The target was the IMPACT family member YigZ, from the Terrabacteria group.

Target sequence: MSYVVDKSYINEIVVEKSRFIALLHPLSSETAFDEYLAEAKKTYKDARHYTYAFRYRNLERASDDGEPQNTAGLPLLNLLKNHDLVNTAVIVVRYFGGKKLGAGRLLRTYVDAGNRVINEAKKFLEVPAFKYEIVVPISDFERTRHYLEKDGFIIDDADFSSLDVKVCVRASKEVSEAFENRYNVVSKSEAVMLKECSDEGN

Starting minibinder sequence: QSDFEKMFNREILEKYDDPMLKVYYNNFLIFLEIAKKYEENPTEDYDNEPFNRRIAKKILKLMREIMDERGLEYKEPEE

Backbone model:
């Protein structure tokens, strides 16, 4: 089973006065990683190292960013794999504390930093869902929204025009013919929804 | 004594709980494979790394001894 996270997490540890700031991010695209890395460099300026690993679909990347070879990036990638995390990035920012750490200690520290932030995160499964675009009169929108939310639909977007509103919704099950007759369904497509994994569920 | 041997000696390894011991075991399995591939096809980009095949095997053996004592299952390295 492969899991994802729904939001970003942060954790920090200090080892021999060096600060290791671990950032965990969901990835909606490969370019999302570049944005998170740039944001980390902007938020945590002048750090010695911006190490990372990510998995996005079948793509895997890792970087030691100037740490000794294979002490940070690859261990972080393996950590993502051991937790069965996909479409997820971990970035560990290090501020040097004045003492050199040996490569063995660095390995332990990067794994510990990454493991802590991953263990704080709620994990989700991506489950199949259906996406619909429906068009309703503006006068009916609030009643339609209320009904759909009570019936378990997720409202992703509402785009208002002069007389109508186009509502983008997701459902866990395919809608009935009666639903399609009642509402002007103008688009159907496949989508996903997130299902939280309980602590008891492994 | 390398820093790896200092940081992953038996006393230290015995203090890890089962999930963390398995995490490190999997890391050293990967490092062993990297070291083997380097020995078979050396490149300039992979010299002077902080661990080698002998050190990886030593640490993996210590971890297997501990996992055996705990009744844990694990993959054997390919050899």
């Amino acid at each position: 089973m492969s899991y994802v996270v729904d939001k970003s997490y942060i954790n920090e540890i200090v080892v021999e006065k060096s600060r290791f700031i671990a950032l965990l991010h969901p990835l909606s695209s490969e370019t999302a990683f570049d944005e998170y890395l740039a944001e980390a460099k902007k938020t945590y300026k002048d750090a010695r190292h911006y190490t990372y690993a990510f998995r996005y679909r079948n793509l895997e990347r890792a970087s030691d960013d100037g740490e000794p070879q294979n002490t940070a990036g690859l261990p972080l990638l393996n950590l993502l794999k051991n937790h069965d995390l996909v479409n997820t990035a971990v970035i560990v920012v290090r501020y040097f504390g004045g003492k050199k750490l040996g490569a063995g200690r660095l390995l332990r520290t990067y794994v510990d930093a990454g493991n802590r932030v991953i263990n704080e995160a709620k994990k989700f499964l991506e489950v199949p869902a259906f996406k619909y675009e429906i068009v309703v009169p503006i006068s009916d929108f609030e009643r339609t929204r209320h009904y759909l939310e009570k019936d378990g639909f997720i409202i992703d977007d509402a785009d208002f025009s002069s007389l109508d509103v186009k509502v983008c919704v997701r459902a866990s099950k395919e809608v009935s013919e009666a639903f399609e007759n009642r509402y002007n369904v103008v688009s159907k497509s496949e989508a996903v929804m997130l299902k939280e994994c309980s602590d008891e569920g492994n | 004594q390398s820093d790896f041997e200092k940081m992953f000696n038996r006393e230290i390894l015995e203090k890890y709980d089962d999930p963390m011991l398995k995490v490190y075991y999997n890391n050293f399995l990967i490092f062993l494979e990297i070291a083997k591939k380097y020995e078979e096809n050396p490149t300039e980009d992979y010299d002077n790394e902080p661990f080698n095949r002998r050190i990886a095997k030593k640490i993996l053996k210590l971890m297997r001894e501990i996992m055996d004592e705990r009744g844990l299952e694990y993959k054997e390295p390919e050899e």

All structures and binding outcomes described here were predicted by computer, not measured in a laboratory.

The first candidate carried Ile30→Val in the binder's third helix, where isoleucine rested against the target's Leu74. The mutation was predicted to be harmless but brought no gain, so the starting design remained the baseline, the best so far. Valine still reached Leu74, which suggests that the extra methyl group was dispensable.

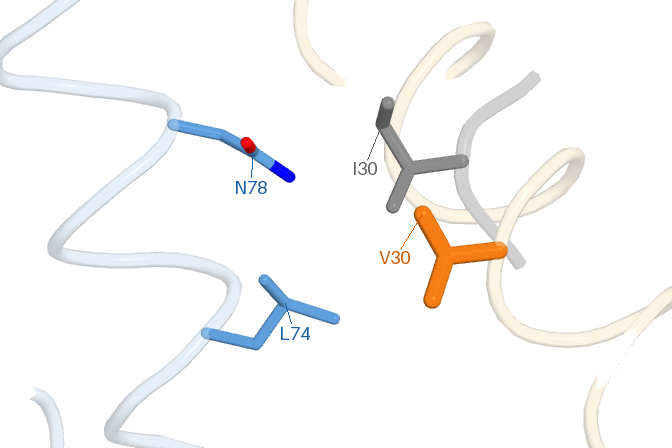
Ile30→Val near target Leu74 and Asn78, with the old side chain gray, the new one orange and the target's residues blue. In every panel, a dashed line is a polar contact in that particular model; the description keeps to bonds found in a majority of the models.

The next candidate combined Phe8→Asp, Phe31→Glu and Tyr46→Ser. Phe8, in a binder loop, lay against target Gly104, Leu107 and Arg108, while Phe31, in the third helix, met target Asn70, Leu74 and Leu107. The loop residue Tyr46 only grazed target Gln69 and Asn70. By the model, this candidate was far less likely to bind, and it was dropped. No reliable bound arrangement emerged. Placing carboxylates against a largely nonpolar patch was probably costly, though no single mutation could be blamed.

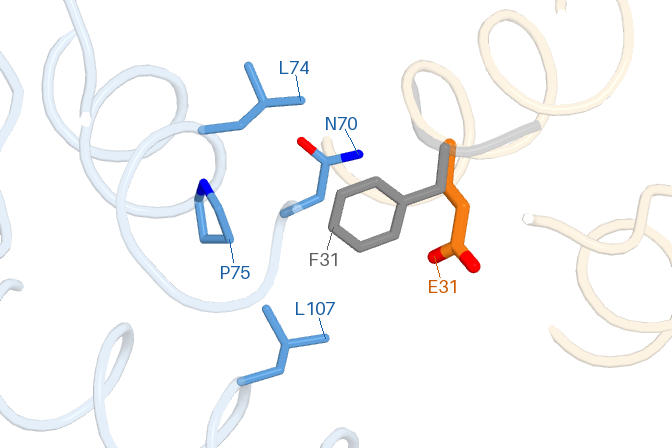
Phe31→Glu, overlaid on the earlier design's pose, with target Asn70, Leu74, Pro75 and Leu107.

Tyr24→Val changed a third-helix residue that leaned on target Arg108 and Val111 and hydrogen-bonded to the Arg108 backbone. It was predicted to be harmful and was not kept. Valine made no lasting contact with the target, apparently being too short to span the gap that the ring had filled.

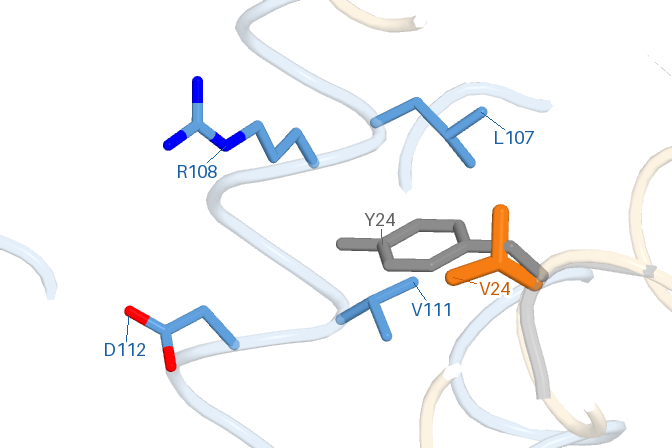
Tyr24→Val with target Leu107, Arg108, Val111 and Asp112.

Tyr16→Gln, Tyr24→Phe and Ile34→Tyr came together. The binder's loop residue Tyr16 hydrogen-bonded to target Arg108, Tyr24 held the contacts just described, and Ile34, in the third helix, brushed target Asn70 and Leu74. The model rated the candidate less likely to bind, and the baseline stood. Gln16 hardly reached Arg108. Phe24 touched target Leu107, Arg108 and Val111 without the backbone hydrogen bond, Tyr34 gained a hydrogen bond to target Gln69, and binder Phe28 lost touch with Leu107. The losses may have outweighed the new bond, but their effects could not be separated.

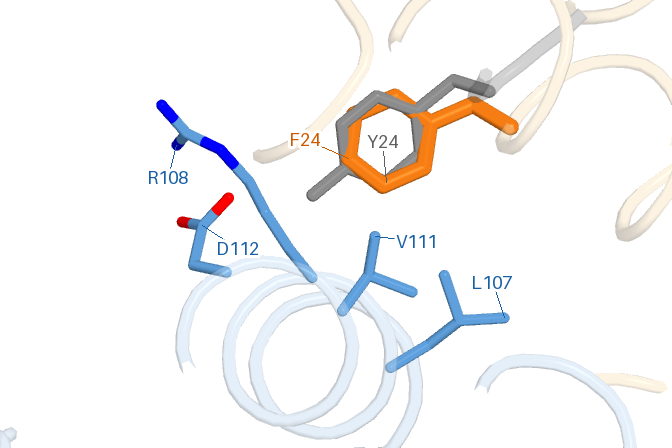
Tyr24→Phe with target Leu107, Arg108, Val111 and Asp112.

Asn27→Thr altered a third-helix residue that touched target Pro75 and hydrogen-bonded to target Asn78. This mutation was predicted to be helpful, and the candidate became the baseline. Threonine kept the bond to Asn78 but lost the proline contact, so the contacts did not explain the gain.

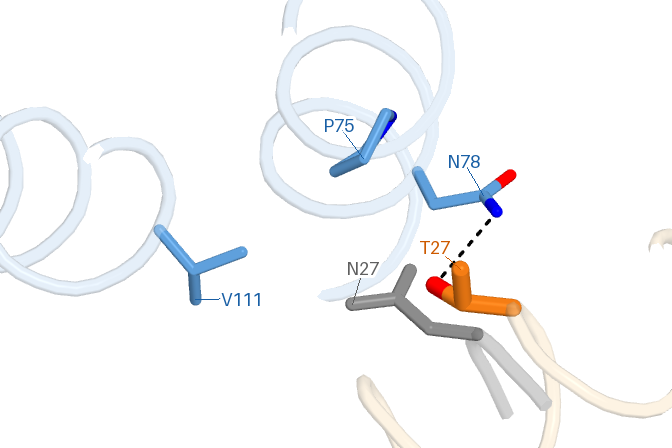
Asn27→Thr with target Pro75, Asn78 and Val111.

In the binder's first helix, Met7→Gln replaced a side chain that lay along target Gly104 and Arg105. The candidate was more likely to bind, by the model, and Gln7 was carried forward with Thr27. Glutamine preserved those contacts and added a hydrogen bond to target Arg108. Nearby, target Leu107 gained contact with binder Tyr24 and lost it with Phe8 and Phe28. The new bond was a plausible cause of the gain, since glutamine has roughly methionine's reach but ends in an amide that can accept a hydrogen bond from arginine.

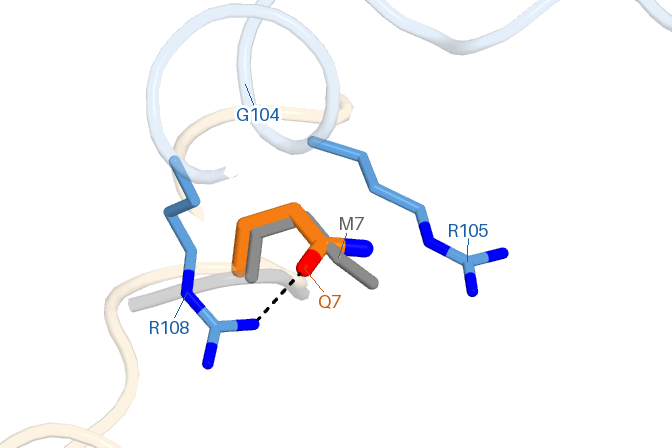
Met7→Gln with target Gly104, Arg105 and Arg108.

Another candidate joined Phe4→Tyr, Met20→Val and Asp47→Asn. Phe4, in the first helix, covered target Ala103 and Gly104; Met20, in the third, touched target Asn115; and the loop residue Asp47 had no stable partner on the target. The set was predicted to be helpful, and all three mutations entered the baseline. Tyr4 covered the same residues as before, Val20 only skimmed target Val111 and Asn115, and Asn47 remained unengaged. Binder Ile12 newly settled against target Arg108. A small shift in fit may have helped, but no one mutation could take the credit.

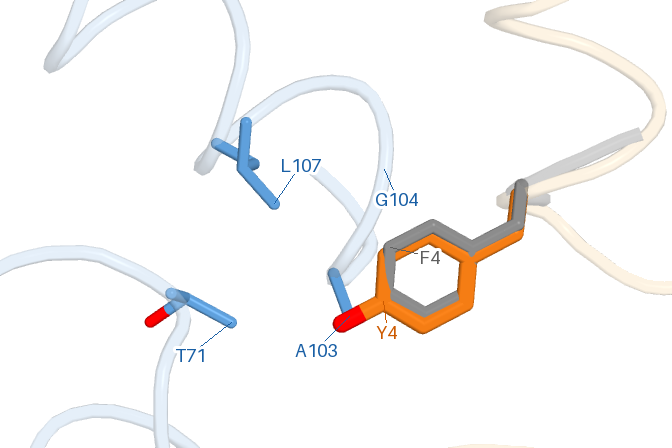
Phe4→Tyr with target Thr71, Ala103, Gly104 and Leu107.

Asp3→Glu lengthened a first-helix residue that sat against target Gly102 and hydrogen-bonded to the backbone of target Ala103, Gly104 and Arg105. By the model, binding was about as likely as before, and Asp3 stayed. Glutamate kept the Gly102 contact but bonded only to the Arg105 backbone. These target residues begin a helix, where exposed backbone NH groups favor a negative charge, so retaining the carboxylate may have been enough.

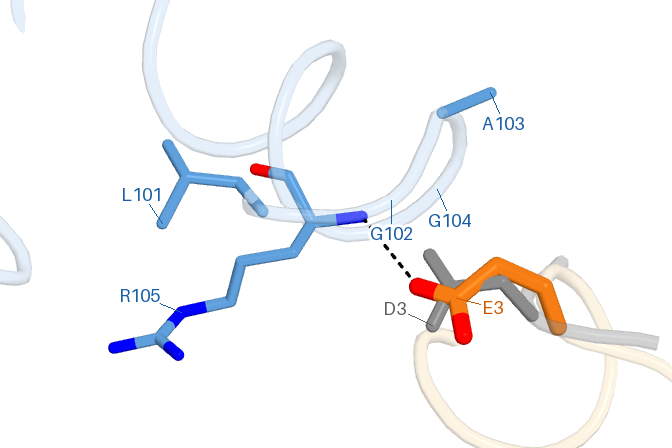
Asp3→Glu with the target stretch from Leu101 to Arg105.

Tyr16→Phe removed the hydroxyl from a binder loop residue that by now both rested on target Arg108 and hydrogen-bonded to it. Predicted to be harmless but no better, it was not adopted. The ring stayed against Arg108 without the bond. Elsewhere in the binder, Phe8 and Phe28 regained target Leu107, Asn47 bonded to the backbone of target Gln69, and Ile12 left Arg108. Either the hydroxyl mattered little or these shifts made up for it.

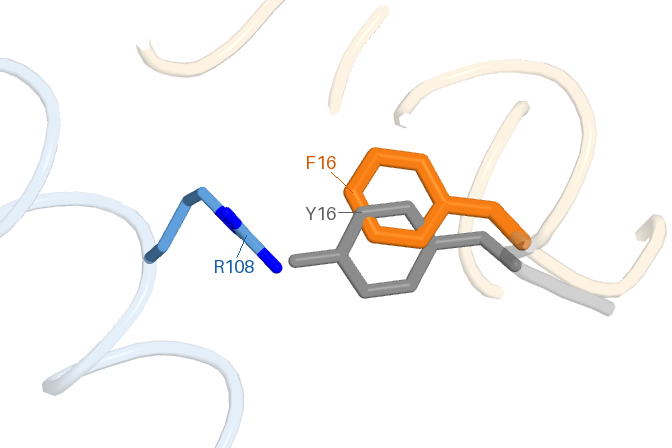
Tyr16→Phe beside target Arg108.

Asn48→Pro changed a binder loop residue in only glancing contact with target Gln69. The model found the candidate about equally likely to bind, leaving the baseline unchanged. Proline made no persistent target contact, and there was probably little to lose at this peripheral position.

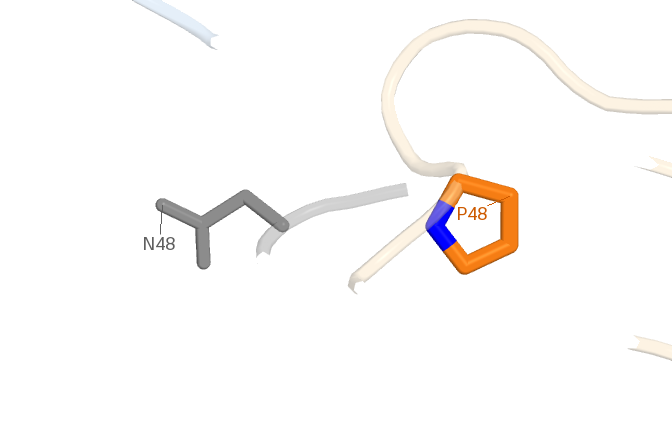
Asn48→Pro, with the old binder overlaid on the new pose and no target residue near enough to draw.

Phe8→Trp, Phe31→Asn and Asn47→Phe were then tried together. In the baseline, Phe8 touched target Gly104 and Arg108, Phe31 met target Asn70, Leu74 and Leu107, and Asn47 had no regular contact. The combination was predicted to be very harmful and was discarded. The model could not place the binder with confidence, so no new contacts could be read. The larger tryptophan might have crowded the surface at Gly104, although the other mutations could have contributed.

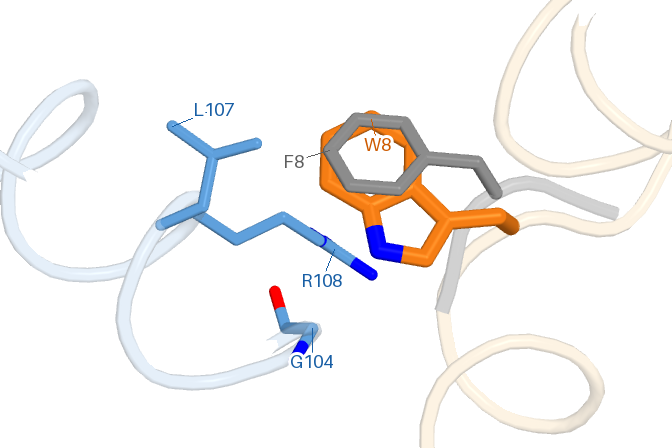
Phe8→Trp with target Gly104, Leu107 and Arg108.

Asp3→Tyr put an aromatic ring where the binder's aspartate touched target Gly102 and bonded to the backbone from Ala103 to Arg105. This candidate was less likely to bind, by the model, and was set aside. Tyrosine still touched Gly102 but made none of the hydrogen bonds. Together with the tolerated glutamate, this suggested that the start of the target helix favored a carboxylate cap.

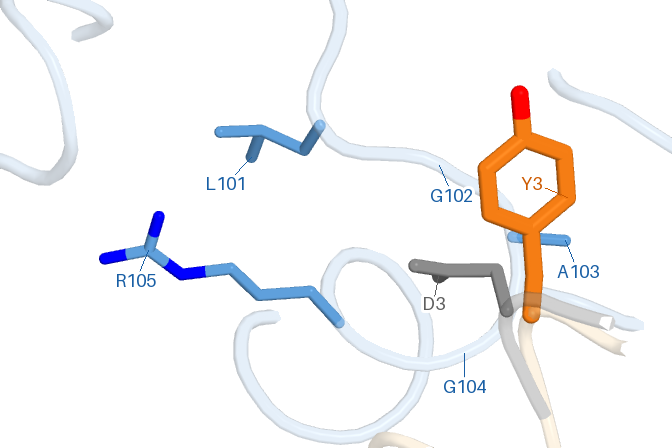
Asp3→Tyr with the target stretch from Leu101 to Arg105.

Phe31→Asn was next made alone, removing the binder ring that lay on target Asn70, Leu74 and Leu107. It was predicted to be harmless, though without benefit, and Phe31 stayed. Asparagine gave up the leucines but touched and hydrogen-bonded to Asn70, while binder Thr27 reached target Pro75 and binder Asn48 reached target Gln69. These gains may have offset the lost ring. The earlier large setback involving Asn31 therefore probably arose from Trp8, Phe47 or the combination.

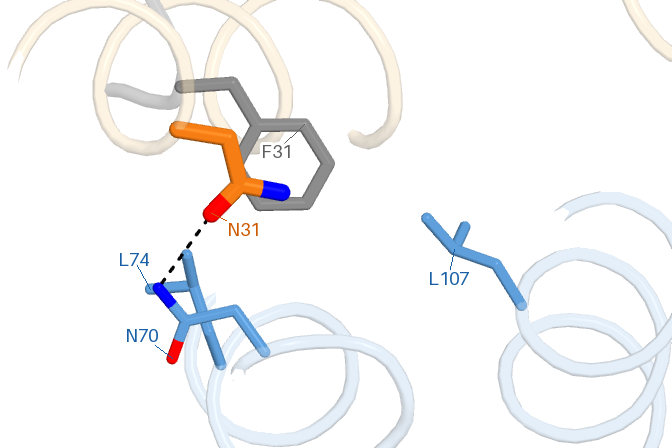
Phe31→Asn with target Asn70, Leu74 and Leu107.

Gln7→Tyr replaced the binder glutamine that lay along target Gly104 and Arg105 and hydrogen-bonded to Arg108 through both its side chain and its backbone. The model judged the mutation harmful, so Gln7 was retained. Tyrosine touched the same residues but made no hydrogen bond to Arg108. Binder Ile12 also lost that arginine, while Phe8 and Phe28 regained target Leu107. As with methionine, contact alone seemed a poor substitute for a polar bond here.

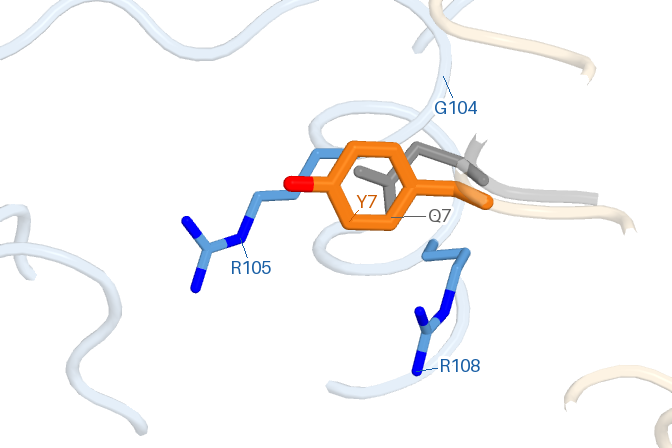
Gln7→Tyr with target Gly104, Arg105 and Arg108.

A further candidate combined Ile30→Val, Phe31→Tyr and Asn47→Asp. Ile30 touched target Leu74, Phe31 met target Asn70, Leu74 and Leu107, and Asn47 lacked a consistent partner. By the model, it was about as likely to bind as the baseline, which was kept. Val30 and Tyr31 preserved the old contacts, Tyr31 added a hydrogen bond to the Asn70 backbone, and Asp47 grazed target Gln69. Binder Phe8 and Phe28 again reached Leu107. The conservative swaps seemed to fit, but the added contacts brought no predicted advantage.

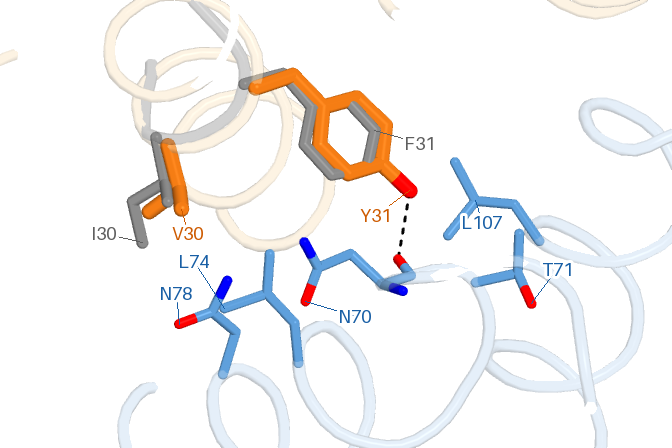
Phe31→Tyr and Ile30→Val with target Asn70, Thr71, Leu74, Asn78 and Leu107.

The best design overall carried Phe4→Tyr, Met7→Gln, Met20→Val, Asn27→Thr and Asp47→Asn. By the model, it was far more likely to bind than the starting design, and its interface was predicted with confidence.

Final sequence: QSDYEKQFNREILEKYDDPVLKVYYNTFLIFLEIAKKYEENPTEDYNNEPFNRRIAKKILKLMREIMDERGLEYKEPEE

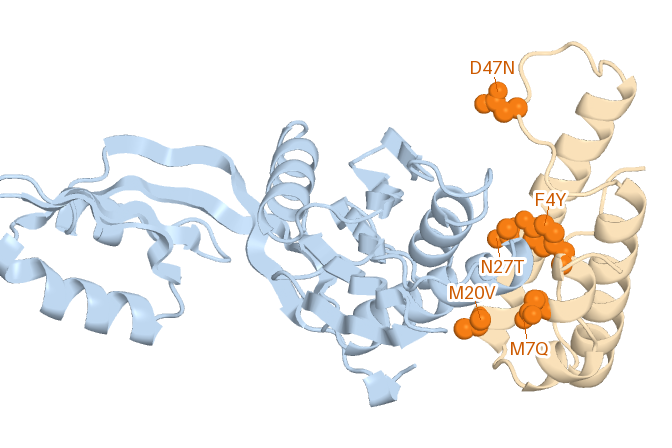
The whole final complex, with the target pale blue, the binder pale orange and side chains that differ from the start as orange spheres.

The predictions favored a binder that engaged the target helix beginning at Ala103. That meant a carboxylate at binder position 3 to cap the helix, glutamine at 7 to hydrogen-bond with target Arg108, and a large side chain such as tyrosine at 24 to reach target Leu107, Arg108 and Val111. Binder Tyr4 and Phe8 covered target Gly104, while Ile12 and an aromatic ring at 16 flanked Arg108. Tyr4, Val20 and Asn47 were supported only as a set.

Along the target helix from Leu74 to Asn82, the predictions favored threonine at binder position 27, bonded to target Asn78. Binder Pro19 and Val23 also met this helix but were never varied. Position 30 accepted isoleucine or valine, and position 31 accepted phenylalanine, asparagine or, in combination, tyrosine.

The predictions argued against tyrosine at binder positions 3 and 7, where it lost hydrogen bonds, and against shrinking Tyr24 to valine. They also suggested leaving Phe8 alone: both candidates that replaced it were far less likely to bind, by the model, although neither changed it in isolation.